Fitting a nanobody to a charged site on an ASCH domain

A surface crowded with charged side chains poses a chemical problem: a binder must pay for the water it displaces with well-placed hydrogen bonds, salt bridges and nonpolar packing. Here that surface belonged to a bacterial ASCH domain-containing protein, and the binder was a nanobody. All structures and binding effects below were computed, and nothing was measured.

Target sequence: MRVMRIRRPSYDAIMAGQKTLEVRVGYDHIKRYQGGEVIQLETSGASATLRIKAIRTYANFEEMLAVEEWQKIAPDAGDASTALRLIREIYPPEKEALGVYVFEVEPVTD

Starting nanobody: QVQLVESGGGLVQAGGSLRLSCAASGSVSSNGPRGWYRQAPGKQRELVAAINSSGNTLYADSVKGRFTLSRDNAKNTVYLQMNSLKPEDTAVYYCNVRGRDAYWGQGTQVTVSS

Predicted complex (target, then binder):
């Protein structure tokens, strides 16, 4: 079972059902995930089992945000422009150029 | 694998209408975003209209009020009704389905003469 590490606020938002979309860039280990895969989501002091419902790819964050709901990516951002800025604070342009991966996820109960 | 069949392009006078169709087959998630992009010569490909994963329809500002995106889930088909066409709408129009790979149609030419 692959382990995906995440910051606690995003973990909490996923477990609360507010966040269903996790955004990554195309590092080699990110490309190995498969649709339908069950993974372990880990943060400081907590872990949970998720199912990857779907994986979608985009050339850049603007293309992604044109069709994905920013509210499901960053529910506390307030608007799409803020969501984009927050994502670009994590991933500079050279990392964005690796390709954008959207993971649609849901918690697995039991 | 996903197969996309586009139709409905062509030559039309300014002010006219065209209806584009994109039928998808194969293992296609019904919940993934799908829609239409266009690319004019010398320009970057741009979003025209899309249905997002929540089922909401999005339009580029340049086509709002003139173009209508719809779908027929029984046929796994999306349609783009293009009304009040302008020469600026001349482009190759591409159907797009988002998945692990982005699936694109081969493109259909729309030419709007003045």
């Amino acid at each position: 079972m692959r382990v995906m590490r995440i910051r606690r606020p995003s973990y909490d938002a996923i477990m609360a059902g507010q966040k269903t979309l996790e955004v990554r860039v195309g590092y080699d280990h990110i490309k190995r995930y498969q649709g339908g895969e069950v993974i372990q989501l880990e943060t400081s002091g907590a872990s949970a089992t998720l199912r990857i419902k779907a994986i979608r790819t985009y050339a850049n964050f603007e293309e992604m945000l044109a069709v994905e709901e920013w509210q499901k990516i960053a529910p506390d951002a307030g608007d799409a422009s803020t969501a984009l800025r927050l994502i670009r604070e994590i991933y500079p342009p050279e990392k964005e150029a690796l390709g954008v991966y959207v993971f649609e996820v849901e918690p697995v109960t039991d | 694998q996903v197969q996309l069949v586009e139709s409905g392009g062509g030559l039309v006078q300014a002010g006219g209408s065209l209806r584009l169709s994109c039928a998808a087959s194969g293992s296609v998630s019904s919940n993934g975003p799908r829609g239409w992009y266009r690319q004019a010569p010398g320009k970057q490909r741009e979003l025209v209209a899309a249905i997002n994963s929540s089922g909401n329809t999005l339009y580029a500002d340049s086509v709002k009020g003139r173009f209508t995106l719809s779908r027929d889930n029984a046929k796994n088909t999306v349609y783009l009704q293009m009304n009040s066409l302008k020469p600026e709408d001349t482009a190759v129009y591409y159907c797009n389905v988002r998945g692990r790979d982005a699936y694109w149609g081969q493109g259909t030419q729309v030419t709007v003469s003045s």

Residues are numbered sequentially along each chain, not by an antibody scheme. At the start, the nanobody's CDR3 loop lay along the target strand spanning Ile55 to Tyr58, while CDR2 faced the target's Val67 and Glu69. Every substitution was made in the nanobody, on the best design so far.

The first mutant carried p.Asn56Phe in CDR2, where the asparagine only grazed the target's Glu69. It ranked far worse. No reliable binding pose emerged, so the cause was uncertain, though an aromatic ring may be a poor neighbour for a carboxylate.

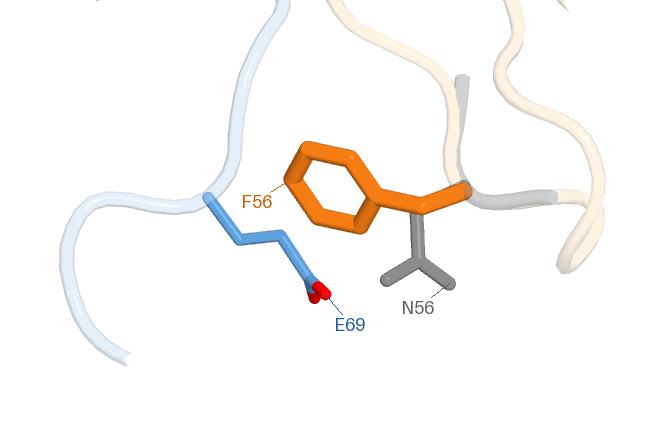
The p.Asn56Phe variant is laid onto the earlier pose near target Glu69, with the old side chain gray, the new one orange and target residues blue. Here and below, any dashes link polar atoms that lie close in one sampled model; the text counts only contacts that most of the models share.

Also in CDR2, p.Leu58Lys replaced a leucine resting against the target's Val67. This mutant ranked better and became the best design so far. Lysine still packed against Val67 and added hydrogen bonds to the target backbone at Leu65 and Glu68, while the nanobody's Asn52 gained one to the Val67 backbone. Lysine probably suited the spot because its hydrocarbon stem can stand in for leucine while its amino group reaches carbonyl oxygens.

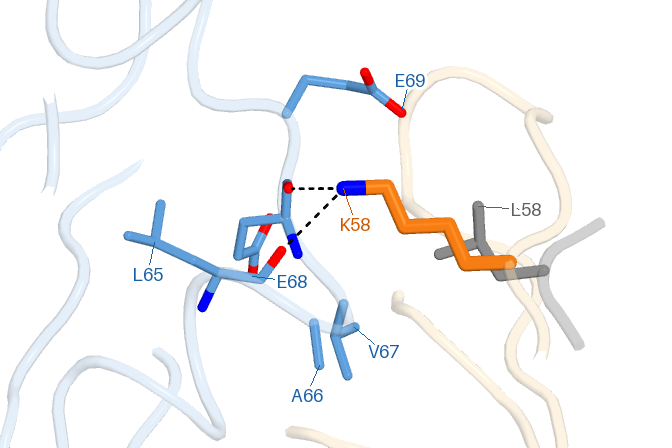
The p.Leu58Lys substitution is shown with target residues Leu65 to Glu69.

In CDR3, p.Arg98His changed an arginine that lay against the target's Arg56 and Tyr58, hydrogen-bonded to the Thr57 backbone and formed a salt bridge with Glu63. The ranking was far worse. Histidine kept the Thr57 and Tyr58 contacts and touched Val67, but lost Arg56 and the salt bridge. It was probably too short, and too seldom charged, to pair with Glu63.

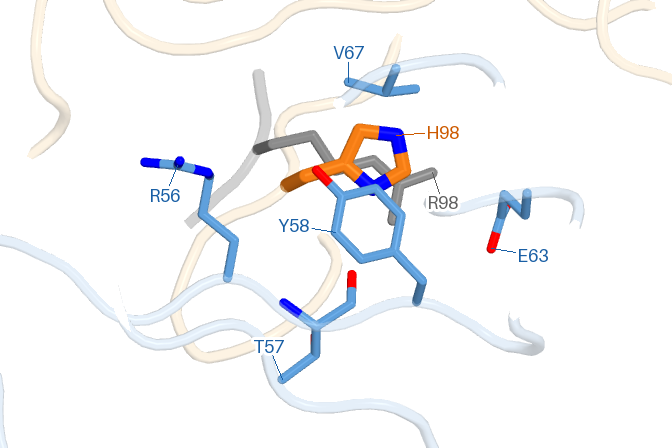
The p.Arg98His substitution is shown with target Arg56, Thr57, Tyr58, Glu63 and Val67.

The substitution p.Arg100Gly removed a CDR3 side chain that hydrogen-bonded to the target backbone at Lys31 and Tyr33, from a residue whose main chain bonded to Ile55 and Thr57. The mutant ranked far worse. It could not be placed on the target with confidence, suggesting that the arginine had anchored the loop.

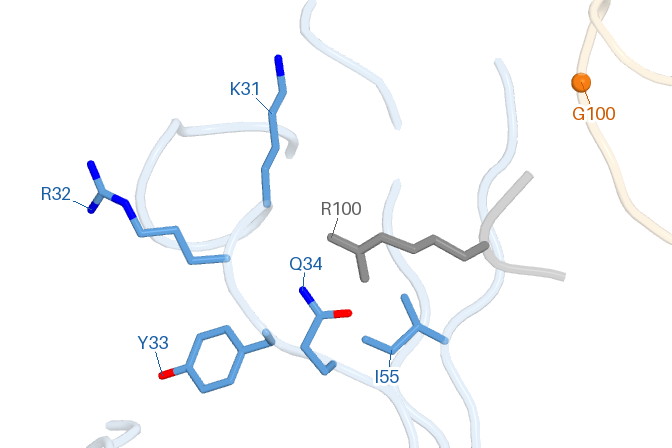
The p.Arg100Gly variant is laid onto the earlier pose beside target Lys31 to Gln34 and Ile55.

Next door, p.Gly99Tyr replaced a glycine joined to the target's Thr57 by a hydrogen bond between main chains. This ranked far worse. Tyrosine made no lasting contact, the nanobody's Arg100 took over the Thr57 bond, and its Asn52 lost hydrogen bonds to the target's Val67 and Glu69. The bulky ring may have disturbed how the nanobody sat.

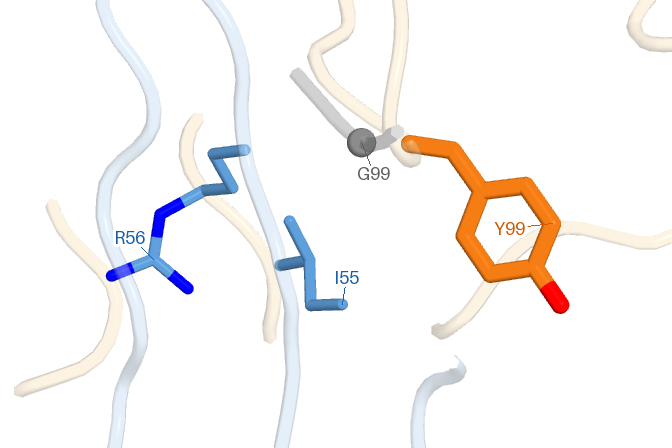
The p.Gly99Tyr substitution is shown with target Ile55 and Arg56.

With p.Gly99Asp, the same Thr57-bonded glycine became an acid. The ranking hardly moved. Aspartate lost that bond and only brushed the target's Ile55, Arg56 and Thr57, so a modest side chain seemed tolerable even without it.

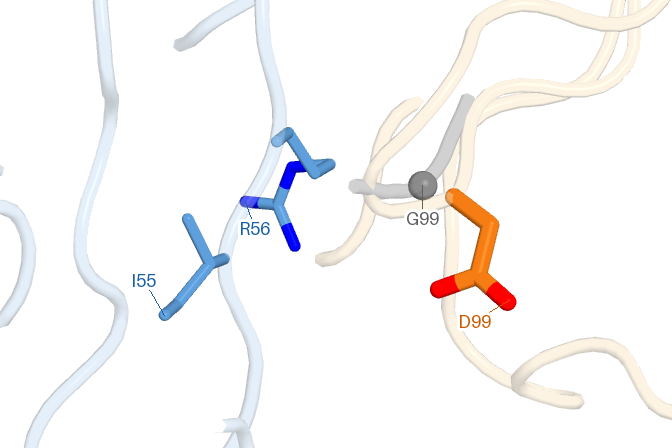
The p.Gly99Asp substitution is shown with target Ile55 and Arg56.

In the lysine-bearing design, the nanobody's Asn56 hydrogen-bonded to the target's Glu69, and p.Asn56Asp exchanged its amide for a carboxylate. The mutant ranked worse. Like charges now sat close together, and the nanobody's Asn52 and Ser53 also lost contacts. Removing a hydrogen-bond donor and adding repulsion probably both contributed.

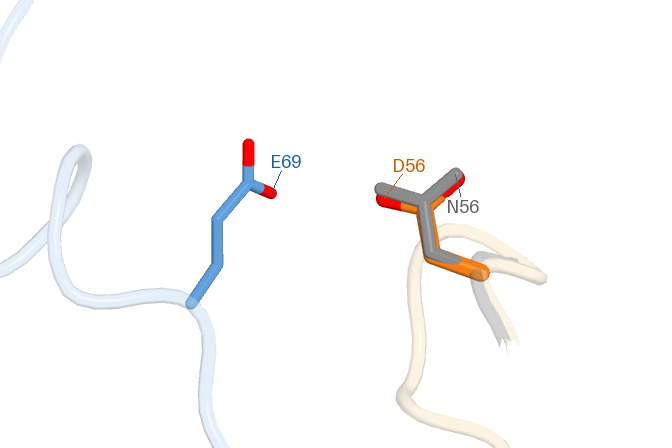
The p.Asn56Asp substitution is shown with target Glu69.

Nearby in CDR2, p.Ser54Lys replaced a serine that by now scarcely reached the target's Glu69. It ranked far worse. Lysine formed no salt bridge with that glutamate, and the nanobody's Asn52, Ser53 and Lys58 each lost a contact. Repulsion from the target's nearby Lys72 was a possible cause.

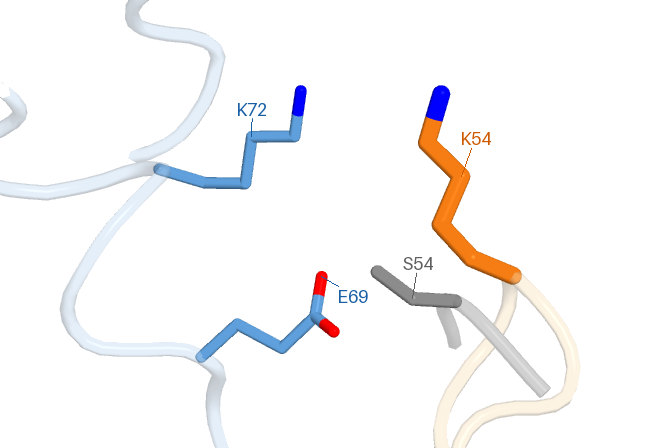
The p.Ser54Lys substitution is shown with target Glu69 and Lys72.

The opposite charge came with p.Ser54Asp, at the same serine on the fringe of the target's Glu69. Ranking better, this mutant became the best design so far. Aspartate packed against Glu69 despite their like charges, and the nanobody's Lys58 gained a salt bridge to that glutamate. The bridge may have outweighed the repulsion, and the target's Lys72 may have favored an acid, but the aspartate's own contacts did not explain the gain.

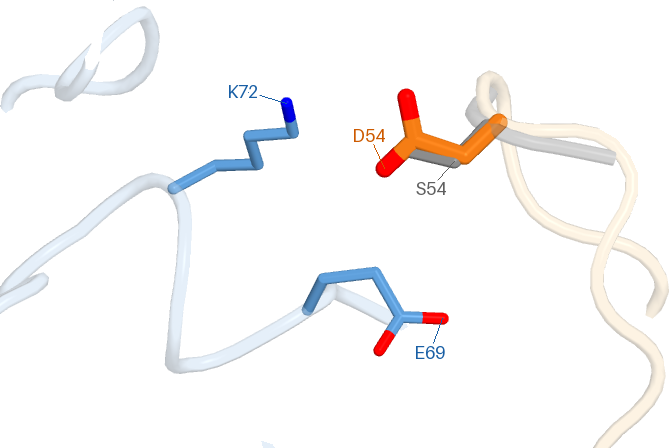
The p.Ser54Asp substitution is shown with target Glu69 and Lys72.

The substitution p.Arg98Lys conserved the charge of the arginine that touched the target's Arg56, Thr57, Tyr58 and Glu63. The result ranked worse. Lysine kept the Glu63 salt bridge and Tyr58 packing and touched Val67, but lost Arg56 and the Thr57 hydrogen bond. Charge alone was apparently not enough, and arginine's broad guanidinium group probably served more partners at once.

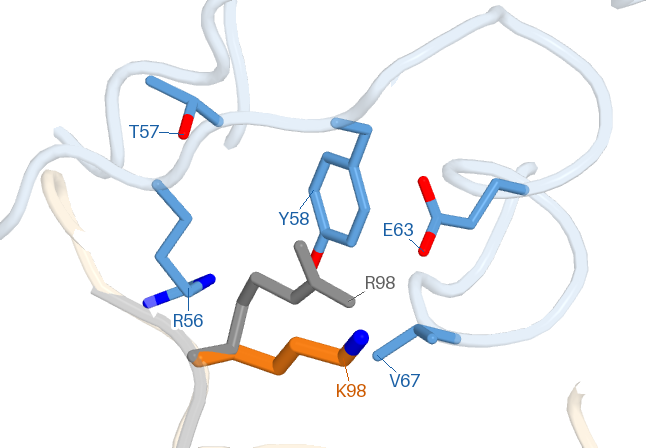
The p.Arg98Lys substitution is shown with target Arg56, Thr57, Tyr58, Glu63 and Val67.

Farther along CDR3, p.Asp101Leu altered a residue with no stable target contact. It ranked about the same. Leucine merely skimmed the target's Thr57, probably burying too little surface to matter.

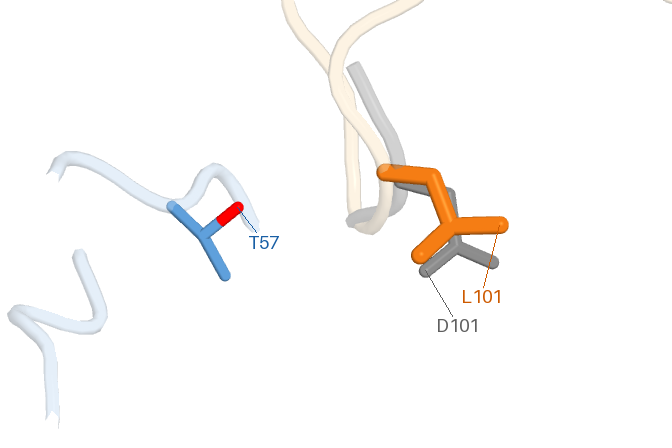
The p.Asp101Leu substitution is shown with target Thr57.

On the design carrying Asp54 and Lys58, p.Arg100Gly again removed the arginine bonded to the target's Lys31, Tyr33, Ile55 and Thr57. It ranked far worse here too. This time a pose was obtained, in which glycine only grazed the target's Ile55 and Arg56, and the neighbouring Gly99 lost its Thr57 bond. The arginine side chain thus seemed to hold the loop's main chain in place.

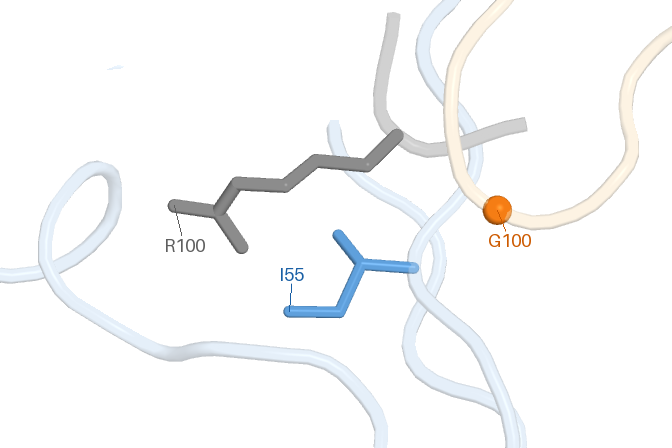
The p.Arg100Gly substitution is shown near target Ile55, with the old binder laid onto the new pose.

The substitution p.Asn56Phe was also repeated, now with the asparagine both hydrogen-bonded to and packed against the target's Glu69. This mutant ranked worse. Phenylalanine kept only the packing, and the nanobody's Asn52 lost its hold on the target's Val67. Like aspartate, the ring could not donate a hydrogen bond, a likely shared weakness.

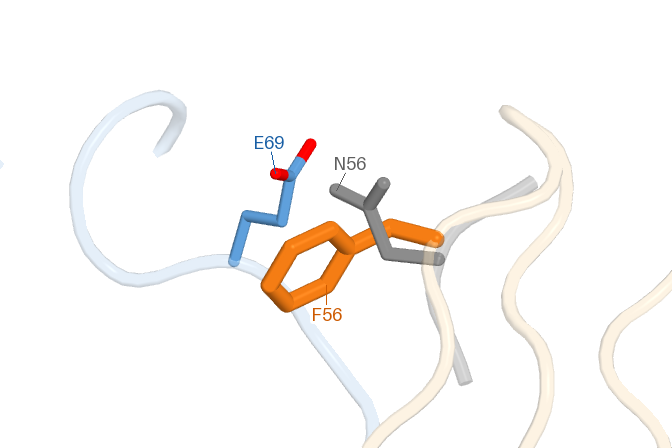
The p.Asn56Phe substitution is shown with target Glu69.

In CDR1, p.Asn31Asp changed an asparagine that had no persistent contact with the target. The ranking was essentially unchanged. Aspartate found no partner either, so the position probably lay outside the interface.

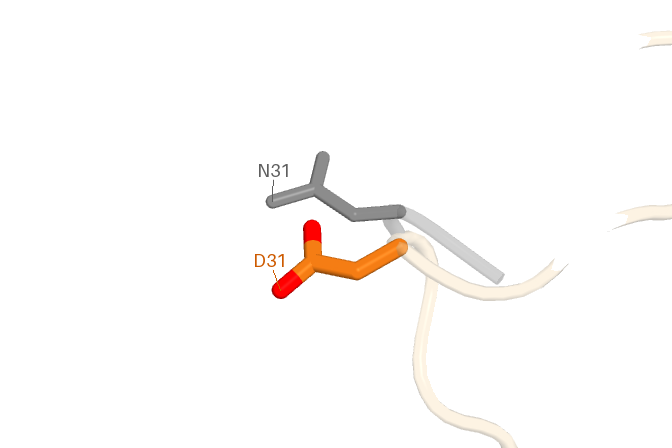
The p.Asn31Asp substitution is shown with no target residue close enough to draw.

With p.Lys58Tyr, an aromatic ring replaced the lysine that bonded to the target's Leu65 and Glu68 backbone, packed against Val67 and paired with Glu69. The mutant ranked far worse. Tyrosine packed only against Ala66, and the framework residues Tyr37 and Leu47 lost packing contacts. A new salt bridge from the nanobody's Asp54 to the target's Lys72 did not compensate. As with leucine, the lack of a flexible, positively charged tip was the likely drawback.

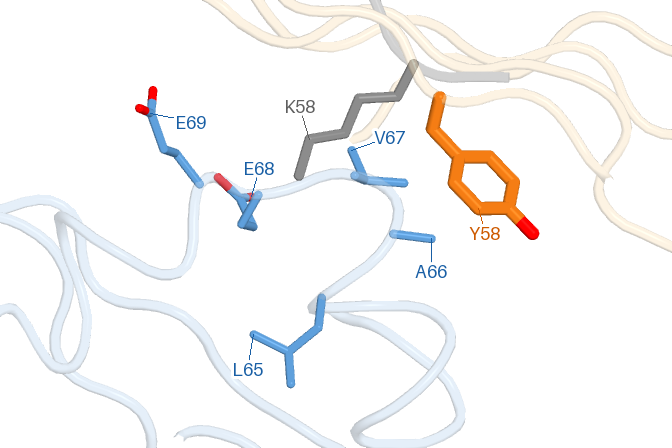
The p.Lys58Tyr substitution is shown with target residues Leu65 to Glu69.

The substitution p.Gly99Asn put an amide on the glycine whose main chain bonded to the target's Thr57. It ranked neither clearly better nor worse. Asparagine lightly touched the target's Ile55 to Thr57, and the nanobody's Arg100 assumed the main-chain bond. Since that shift also occurred with tyrosine, size probably explained their different outcomes.

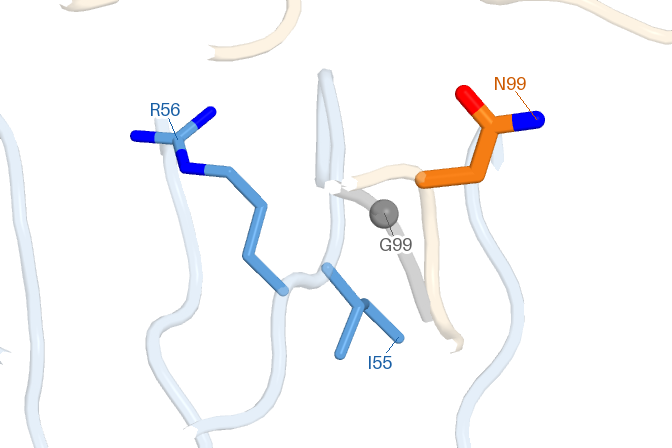
The p.Gly99Asn substitution is shown with target Ile55 and Arg56.

The best design overall carried p.Leu58Lys and p.Ser54Asp. It ranked far better than the start, although its predicted interface was only moderately confident.

Final nanobody: QVQLVESGGGLVQAGGSLRLSCAASGSVSSNGPRGWYRQAPGKQRELVAAINSDGNTKYADSVKGRFTLSRDNAKNTVYLQMNSLKPEDTAVYYCNVRGRDAYWGQGTQVTVSS

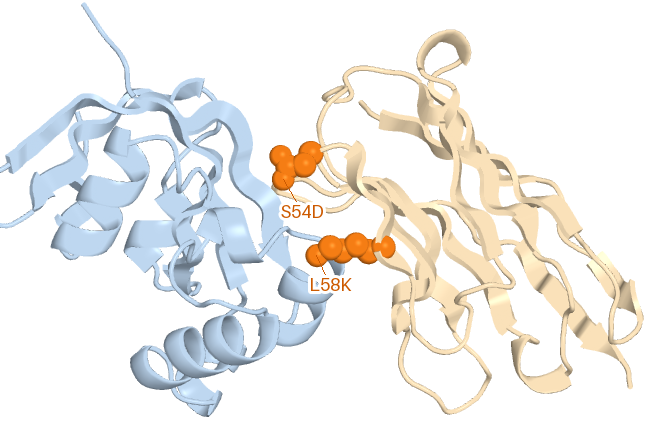
The final complex is shown with the target pale blue, the nanobody pale orange and the side chains that differ from the start as orange spheres.

The predictions favored a binder that satisfied this target's backbone as well as its charges. In CDR3, that meant Arg98 to span the target's strand and Glu63, Arg100 to reach the backbone at Lys31 and Tyr33, and a small or modest residue between them. In CDR2, they favored lysine at 58 to cover the target's Val67 and reach Leu65, Glu68 and Glu69, a hydrogen-bond donor such as asparagine at 56, and aspartate at 54. The nanobody's Pro33, Leu47, Ala50 and Asn52 also packed against Val67, but were never varied, and the substitutions at 31 and 101 made little difference. The changes predicted to weaken binding, and so to be avoided, were replacing either arginine, placing aromatic rings at 56, 58 or 99, and putting an acid at 56 or a lysine at 54.